The target is a DUF4143 domain-containing protein from Cyclonatronum, possibly just one domain of it: MKKATPSQKKVLSQLIFIESFNTLMSETGLQRGELRDDLIQLINADFIHVFEPATFRQVYAYDSDRLDLFCFRATSRGLAQR

The starting antibody Fv, numbered sequentially along each chain, is: VH: EVQLVESGGGVVQPGRSLRLSCAASEFTFRINVSHWVRQAPGKGLEWVALISNIVDVTYYADSVKGRFTISRDNSKNTLYLQMNSLRAEDTAVYYCARTEFERTSDDTPEEVWGQGTTVTVSS VL: EIVMTQSPAFMSATPGDKVNISCKASQDVSKALNWYQQKPGEAAIFIIQEATKRPPGISPRFSGSGYGTDFTLTINNIESEDAAYYFCLQDDKSPFTFGGGTKVEIK

Here is the predicted structure of the unmutated complex.
């Protein structure tokens, strides 16, 4: 069972509502690489889900180097880690 | 209920430009996408362009890529379609539409269309 | 580009009939298939989302089914106000594409 790191908890606190990569970067103060790595780990732990911005449909396949093209929202499990 | 009102249609010669506007009656905090859809006289619907409000990405039909630009001004609650290098086949009624999503709900999104504005490209 | 093929192009129905309209996609679009109703001289109305979901305010006489490439809009107990054009739209992959439409007339 994975436990969220302090930076990941900061990210989760911004994902009560769906948010873009760029908004997360500005609100958390994390650098692009730090945020990317945190998001990947949070996705793999099922603490957040990924959505494409044209229809806000959840996606299950994505380019992890282009997370800036997506938006995110915390799951109930993710919110419990805050 | 939000209302959408298109404007800026008219009669223009091929090769000219027009800018369409779509004014929304209400501000929304909801996440949303905005569309332009057109309908040539006596024809079906054709999706033209989309812009998302949360990620600044745009999508276009192949028939308009490089000629049309969708944009928005959130301070004015207004969506735009800049149409350059107009052709006879761009003649249509142009509708704007906005699909709004609940931030915390799995409910079906709500979608509203404007009344349309007519663009005629004719020599 | 994903081609959406609707059938029939035209139909005439009697009040009370059950009517089926088909929409076939040239590629798998999963559940990303929507239905619209357009009455003459009006903007379209969103009547089915994601193959099966009915937005608030849409009559339960309308239902949708299908997944992947084959989709159906069903109108139960059809009424005179249902006379319209019906369009499917795939929004799985850009560019989003409409079907050619089905004109429904009520006798």

Every structure and binding outcome here is a computed prediction, with no experiment behind it.

How does the heavy Asn53→Trp + heavy Phe101→Val mutant stack up against the starting design, our first template, on predicted binding?

Result: It is predicted to fall behind. In CDR-H3, Phe101 rests against target Thr55 and Phe56, while the smaller valine reaches only Phe56. In CDR-H2, Asn53 grazes target Phe56, and tryptophan finds no steady partner despite its size. Light Phe96 also loses target Thr55, and heavy Val57 loses target Pro53. Thinner packing along this target loop is the likely cost.

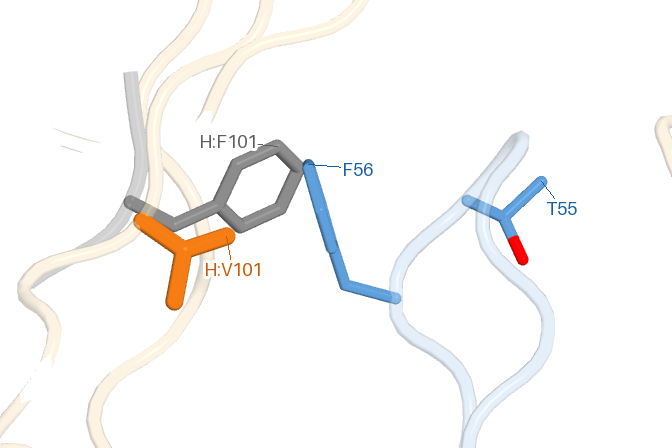
Heavy Phe101→Val beside target Thr55 and Phe56, with the old side chain gray, the new one orange and target residues blue. The close-ups each come from a single predicted structure, whose polar contacts are dashed; a bond that most other predictions lack is treated as absent in the text.

Is heavy Ile54→Asn + heavy Tyr59→Thr expected to raise, lower or preserve binding?

Result: It lowers predicted binding. Both swaps are in CDR-H2. Ile54 lies against target Ile18, Glu19 and Phe56, and asparagine trades that packing for a backbone hydrogen bond with target Ser20. Thr59 loses the tyrosine's contact with target Ala54. A polar bond probably repays little of the lost nonpolar burial, since water could supply it too.

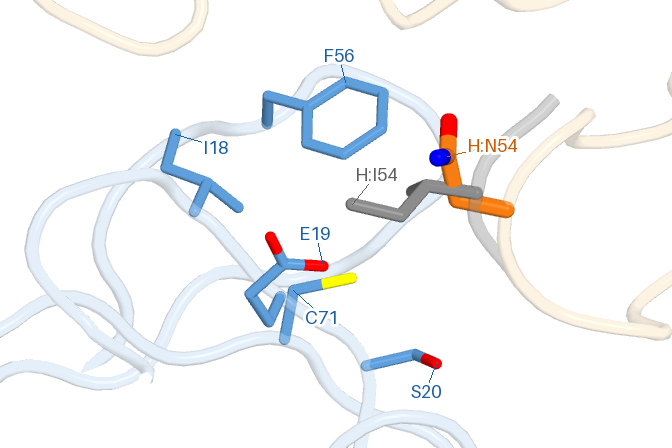
Heavy Ile54→Asn among target Ile18, Glu19, Ser20, Phe56 and Cys71.

How does light Glu50→Asp + light Asp91→Tyr affect the computed favourability of binding?

Result: Computed favourability goes down. Glu50 in CDR-L2 and Asp91 in CDR-L3 both form salt bridges with target Arg57. The shorter Asp50 no longer reaches it, and Tyr91 lies against target Thr55 and Arg57 without the old salt bridge or backbone hydrogen bond. Light Asp92 steps in to pair with the arginine, but apparently cannot make up the loss.

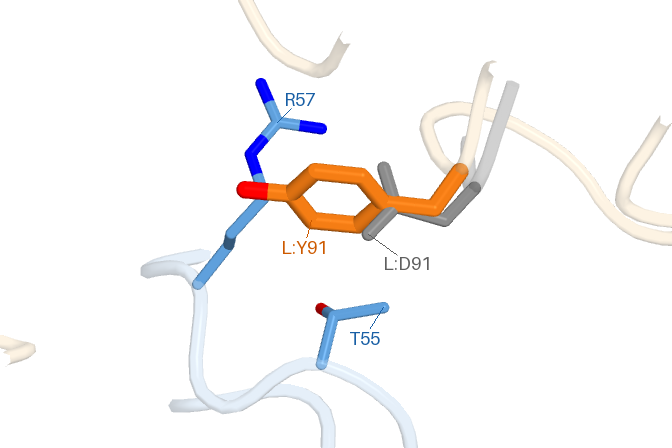
Light Asp91→Tyr beside target Thr55 and Arg57.

Does heavy Ser52→Ala + light Pro55→Arg strengthen or weaken the modelled complex?

Result: It strengthens the modelled complex, and this mutant becomes the template. In CDR-H2, Ala52 keeps the serine's packing against target Pro53 but gives up its hydrogen bond to that residue's backbone. Light position 55, in CDR-L2, has no steady target contact either way. Heavy Ile31 also loses target Ile18, and heavy Arg103 its backbone hydrogen bond to target Arg73, so the contacts do not explain the gain.

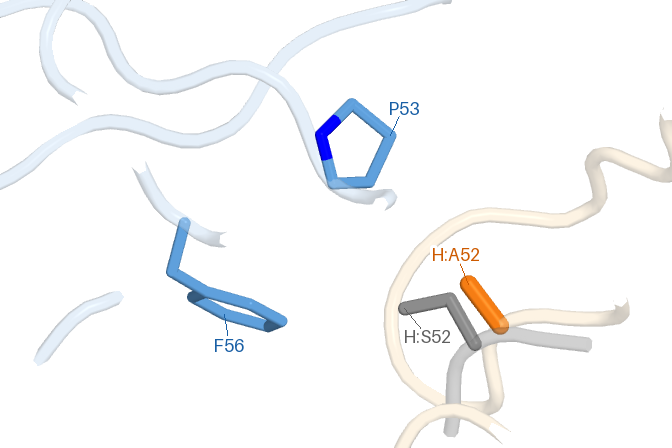
Heavy Ser52→Ala near target Pro53 and Phe56.

Does heavy Ala52→Ser + heavy Asp56→Gly do anything to predicted binding at all?

Result: Yes, it is predicted to weaken it. Serine restores the hydrogen bond to target Pro53, and heavy Ile31 and Arg103 pick up contacts with target Ile18. Heavy position 56, also in CDR-H2, has no steady partner before or after. Burying a hydroxyl may cost more than its bond returns, or glycine may loosen the loop; the paired swaps leave this open.

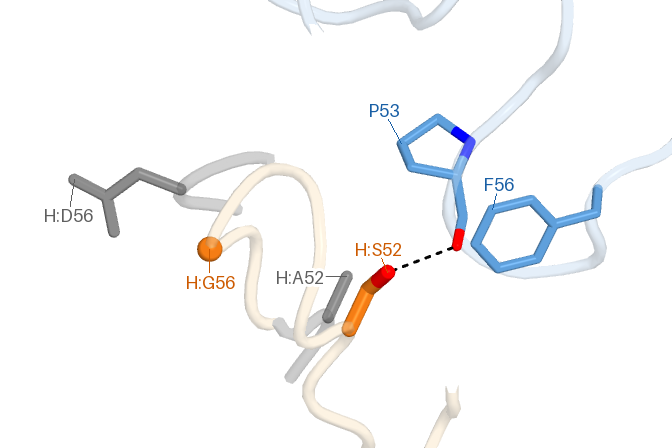
Heavy Ala52→Ser + heavy Asp56→Gly, shown with target Pro53 and Phe56.

Where does the heavy Ile31→Leu mutant stand against the template on predicted binding?

Result: It comes out ahead in the prediction and is the new template. At this CDR-H1 position, isoleucine touches only target Phe56, whereas leucine also reaches target Ile18. Heavy Arg103 gains a hydrogen bond to the Ile18 backbone as well. This lone swap can take the credit, probably because leucine branches farther from the backbone and fits this hydrophobic patch better.

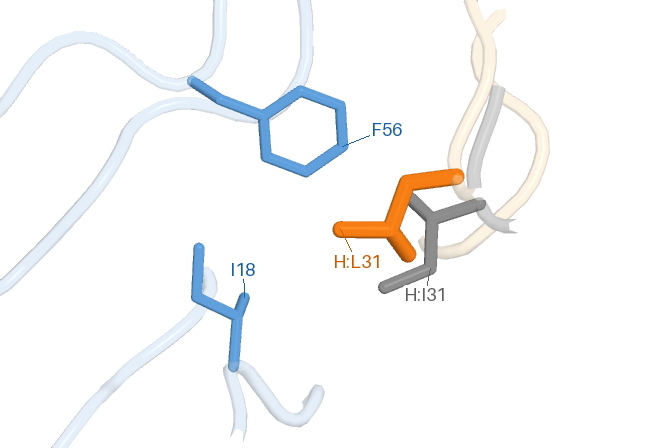
Heavy Ile31→Leu beside target Ile18 and Phe56.

Should we expect heavy Leu50→Asn + heavy Phe101→Leu to raise, lower or preserve binding?

Result: Predicted binding is lower. In CDR-H2, Asn50 loses the leucine's nonpolar contact with target Ala54. Leu101, like valine earlier, keeps target Phe56 but drops Thr55. Heavy Arg30 gains a salt bridge to target Glu19, but heavy Ile54 and Val57 lose some packing. The phenyl ring may fill this space better than an aliphatic side chain, though neither replacement is tested alone.

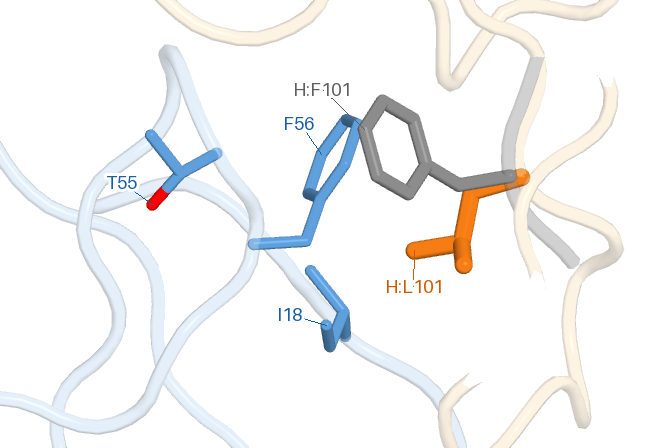
Heavy Phe101→Leu with target Ile18, Thr55 and Phe56.

What happens to the computed favourability of binding with heavy Thr104→Ile + light Asp92→Lys?

Result: It is essentially unaffected in the model, so the template stays. In CDR-H3, Thr104 touches target Phe17, while isoleucine settles among target Ile18, Phe51, Phe56 and Arg73. In CDR-L3, position 92 only skims target Arg57 either way. The broader packing may be offset by a positive lysine near that arginine, or by contacts lost from heavy Ile54, Val55 and Arg103.

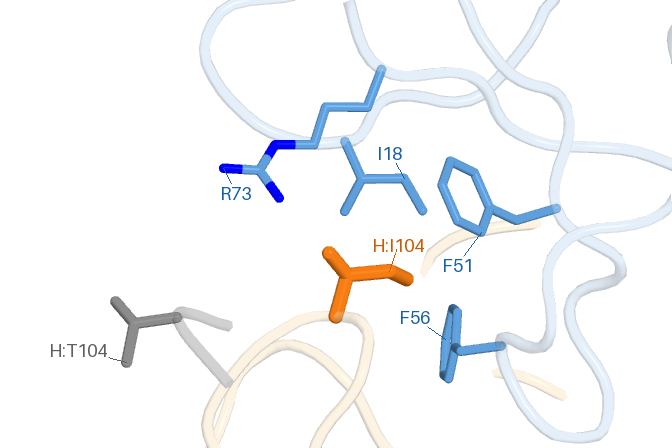
Heavy Thr104→Ile with target Ile18, Phe51, Phe56 and Arg73, the old binder overlaid on the new pose.

Is heavy Leu31→Ser + light Asp92→Met predicted to strengthen or weaken the complex?

Result: It weakens the modelled complex greatly. Ser31 keeps target Phe56 but loses Ile18, and heavy Arg103 loses its hydrogen bond there too. Heavy Val57 comes off target Pro53. Met92 is as marginal to target Arg57 as the aspartate, so suspicion falls mainly on the small, polar serine facing a hydrophobic patch.

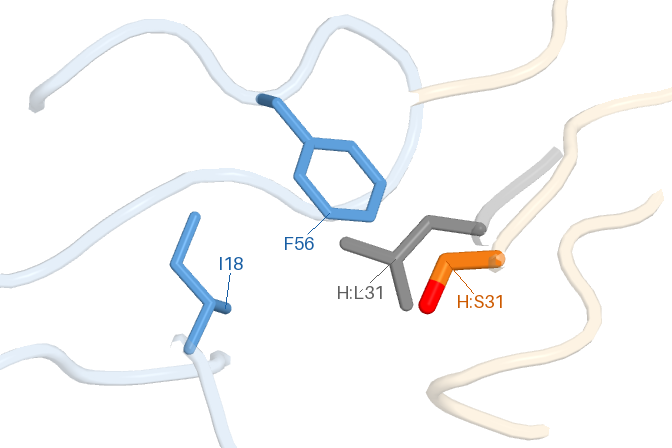
Heavy Leu31→Ser beside target Ile18 and Phe56.

Does heavy Ala52→Val + heavy Ser105→Asp make any difference to predicted binding?

Result: Not really, it is predicted to be neutral, and neither swap is kept. Valine sits against target Pro53 just as alanine does, suggesting room for a slightly larger nonpolar group. Heavy position 105, in CDR-H3, has no steady target contact with either side chain. Gains and losses elsewhere appear to cancel.

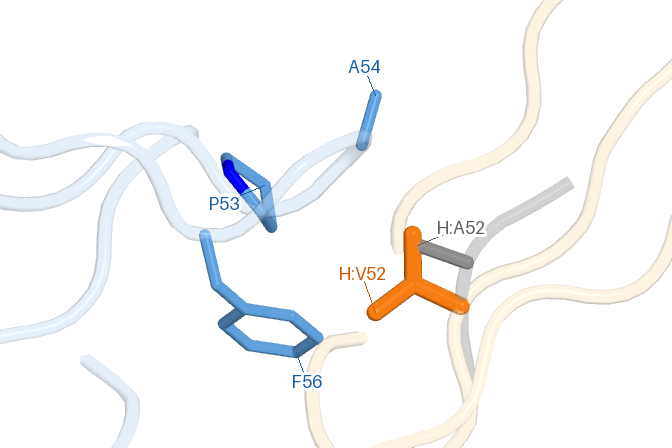
Heavy Ala52→Val near target Pro53, Ala54 and Phe56.

How does heavy Thr104→Ile + light Ser94→Phe compare with the template on predicted binding?

Result: It is predicted to be ahead, and both swaps carry forward. Ile104 again leaves target Phe17 for Ile18, Phe56 and the strand residues Phe51 and Arg73. In CDR-L3, Ser94 has no steady partner, but phenylalanine reaches target Glu52 and Ala54. Heavy Arg30 bonds to the target's Ile18 backbone and Glu19, while heavy Arg103 lets go of Phe17 and Ile18, and heavy Phe101 of Thr55. The earlier Ile104 mutant only drew level, so the difference plausibly comes from adding the ring, keeping light Asp92, or both.

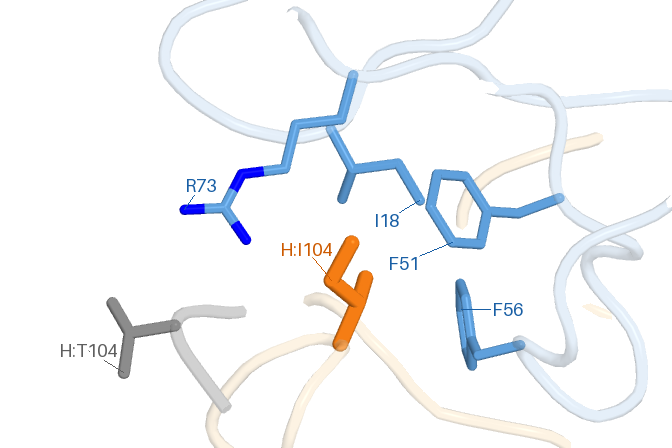
Heavy Thr104→Ile among target Ile18, Phe51, Phe56 and Arg73, with the old binder superimposed on the new pose.

Does heavy Ile54→Leu + heavy Thr58→Lys raise, lower or preserve predicted binding?

Result: It raises predicted binding, and the mutant takes over as template. Leu54 keeps target Ile18 and exchanges Glu19 and Phe56 for Cys71, on a target strand. Unlike asparagine earlier, it keeps this position hydrophobic, and its shape may fit better. Heavy position 58, also in CDR-H2, has no steady target contact before or after, though lysine could contribute indirectly.

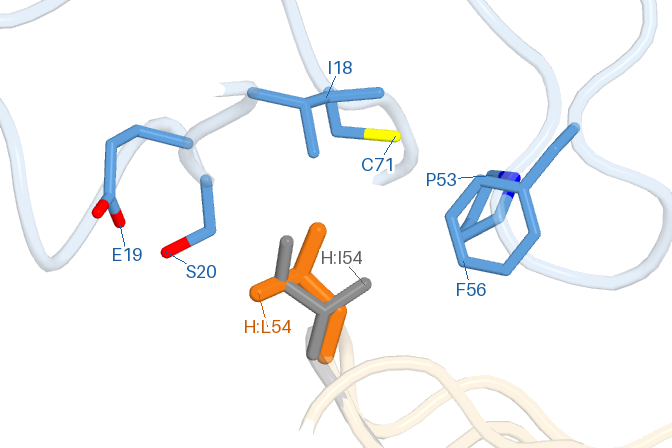
Heavy Ile54→Leu with target Ile18, Glu19, Ser20, Pro53, Phe56 and Cys71.

How is the computed favourability of binding affected by heavy Leu31→Ser + heavy Tyr59→Ile?

Result: It drops sharply in the model. Ser31 again loses target Ile18, and Ile59 gives up the tyrosine's faint contact with target Glu52 and Ala54. Heavy Arg30, Val55 and Val57 also shed contacts, and new ones from heavy Arg103 and light Phe96 do not compensate. A second large fall with a different partner swap points toward the serine.

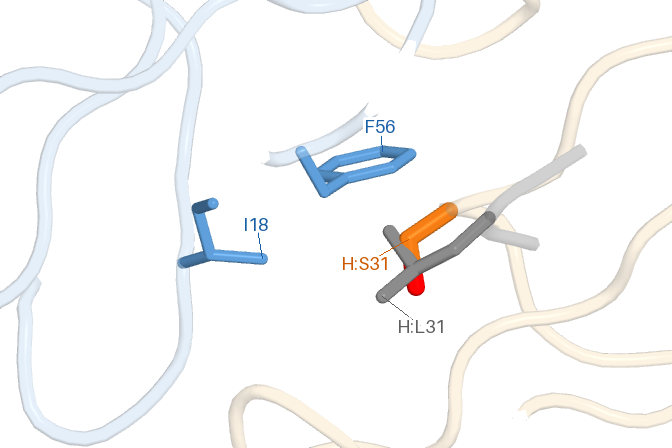
Heavy Leu31→Ser next to target Ile18 and Phe56.

Does heavy Tyr59→His + light Ala32→Glu make the modelled complex stronger or weaker?

Result: Neither, by the prediction, and the template is unchanged. In CDR-L1, Ala32 only brushes target Arg57, while glutamate lies against it and forms a salt bridge. Light Glu50 loses its own bridge, however, so one acid seems simply to replace another. His59 makes no steady contact, but the tyrosine has little to lose in this template.

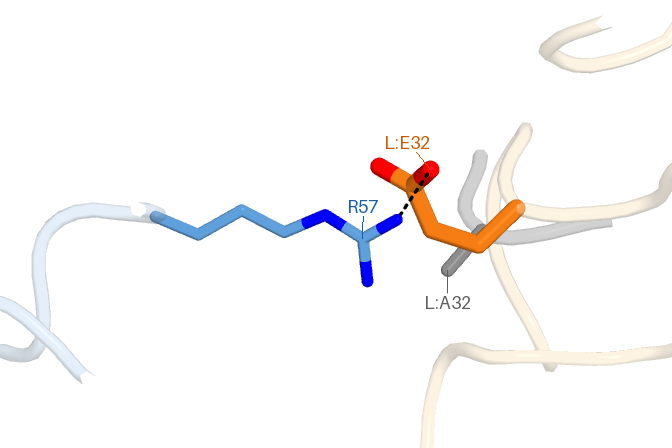
Light Ala32→Glu beside target Arg57.

Does heavy Leu31→Thr + light Ala32→Asp shift predicted binding at all?

Result: Not really, the prediction is about level, and the template stands. Thr31 keeps target Phe56 and loses Ile18. Asp32 packs against target Arg57 and adds a salt bridge without displacing light Glu50, while heavy Phe101 regains target Thr55. These gains may offset the lost leucine, or threonine's extra methyl may make it a gentler substitute than serine.

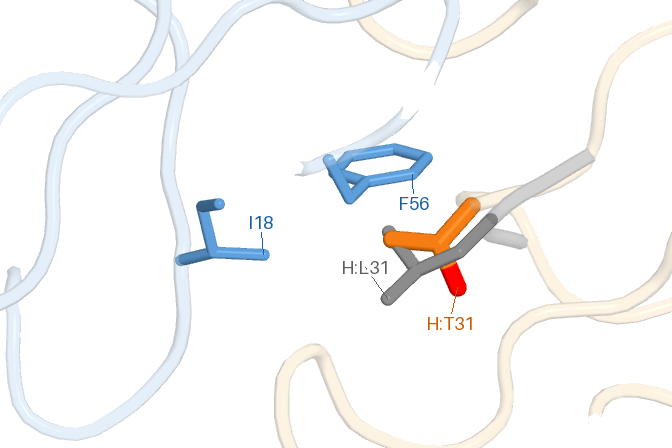
Heavy Leu31→Thr beside target Ile18 and Phe56.

The best design overall carries heavy Ile31→Leu + Ser52→Ala + Ile54→Leu + Thr58→Lys + Thr104→Ile and light Pro55→Arg + Ser94→Phe. It is predicted to bind far better than the start, with a confidently modelled interface.

Its sequence is: VH: EVQLVESGGGVVQPGRSLRLSCAASEFTFRLNVSHWVRQAPGKGLEWVALIANLVDVKYYADSVKGRFTISRDNSKNTLYLQMNSLRAEDTAVYYCARTEFERISDDTPEEVWGQGTTVTVSS VL: EIVMTQSPAFMSATPGDKVNISCKASQDVSKALNWYQQKPGEAAIFIIQEATKRRPGISPRFSGSGYGTDFTLTINNIESEDAAYYFCLQDDKFPFTFGGGTKVEIK

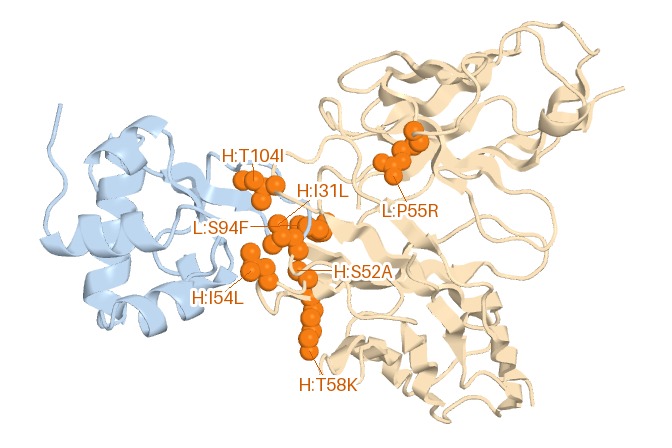
The whole final complex, with the target pale blue, the binder pale orange and side chains that differ from the start as orange spheres.

The predictions favour hydrophobic cover over target Ile18 and Phe56, supplied by heavy Leu31, Leu54, Phe101 and Ile104. Leucine at heavy 31 has the most direct support. Along target Glu52 to Ala54, they favour nonpolar partners: a small residue at heavy 52, heavy Val33, Leu50, Val55 and Val57 around it, and a ring at light 94. Charged target residues are best met with opposite charges, Arg57 by light Glu50 and Asp91, and Glu19 by heavy Arg30. Mutants with a further acid at light 32 bring no net predicted gain.

Above all, the predictions argue against serine at heavy 31. With less certainty, because these swaps come in pairs, they also disfavour asparagine at heavy 50 or 54, shrinking heavy Phe101, and disturbing the acids that hold target Arg57.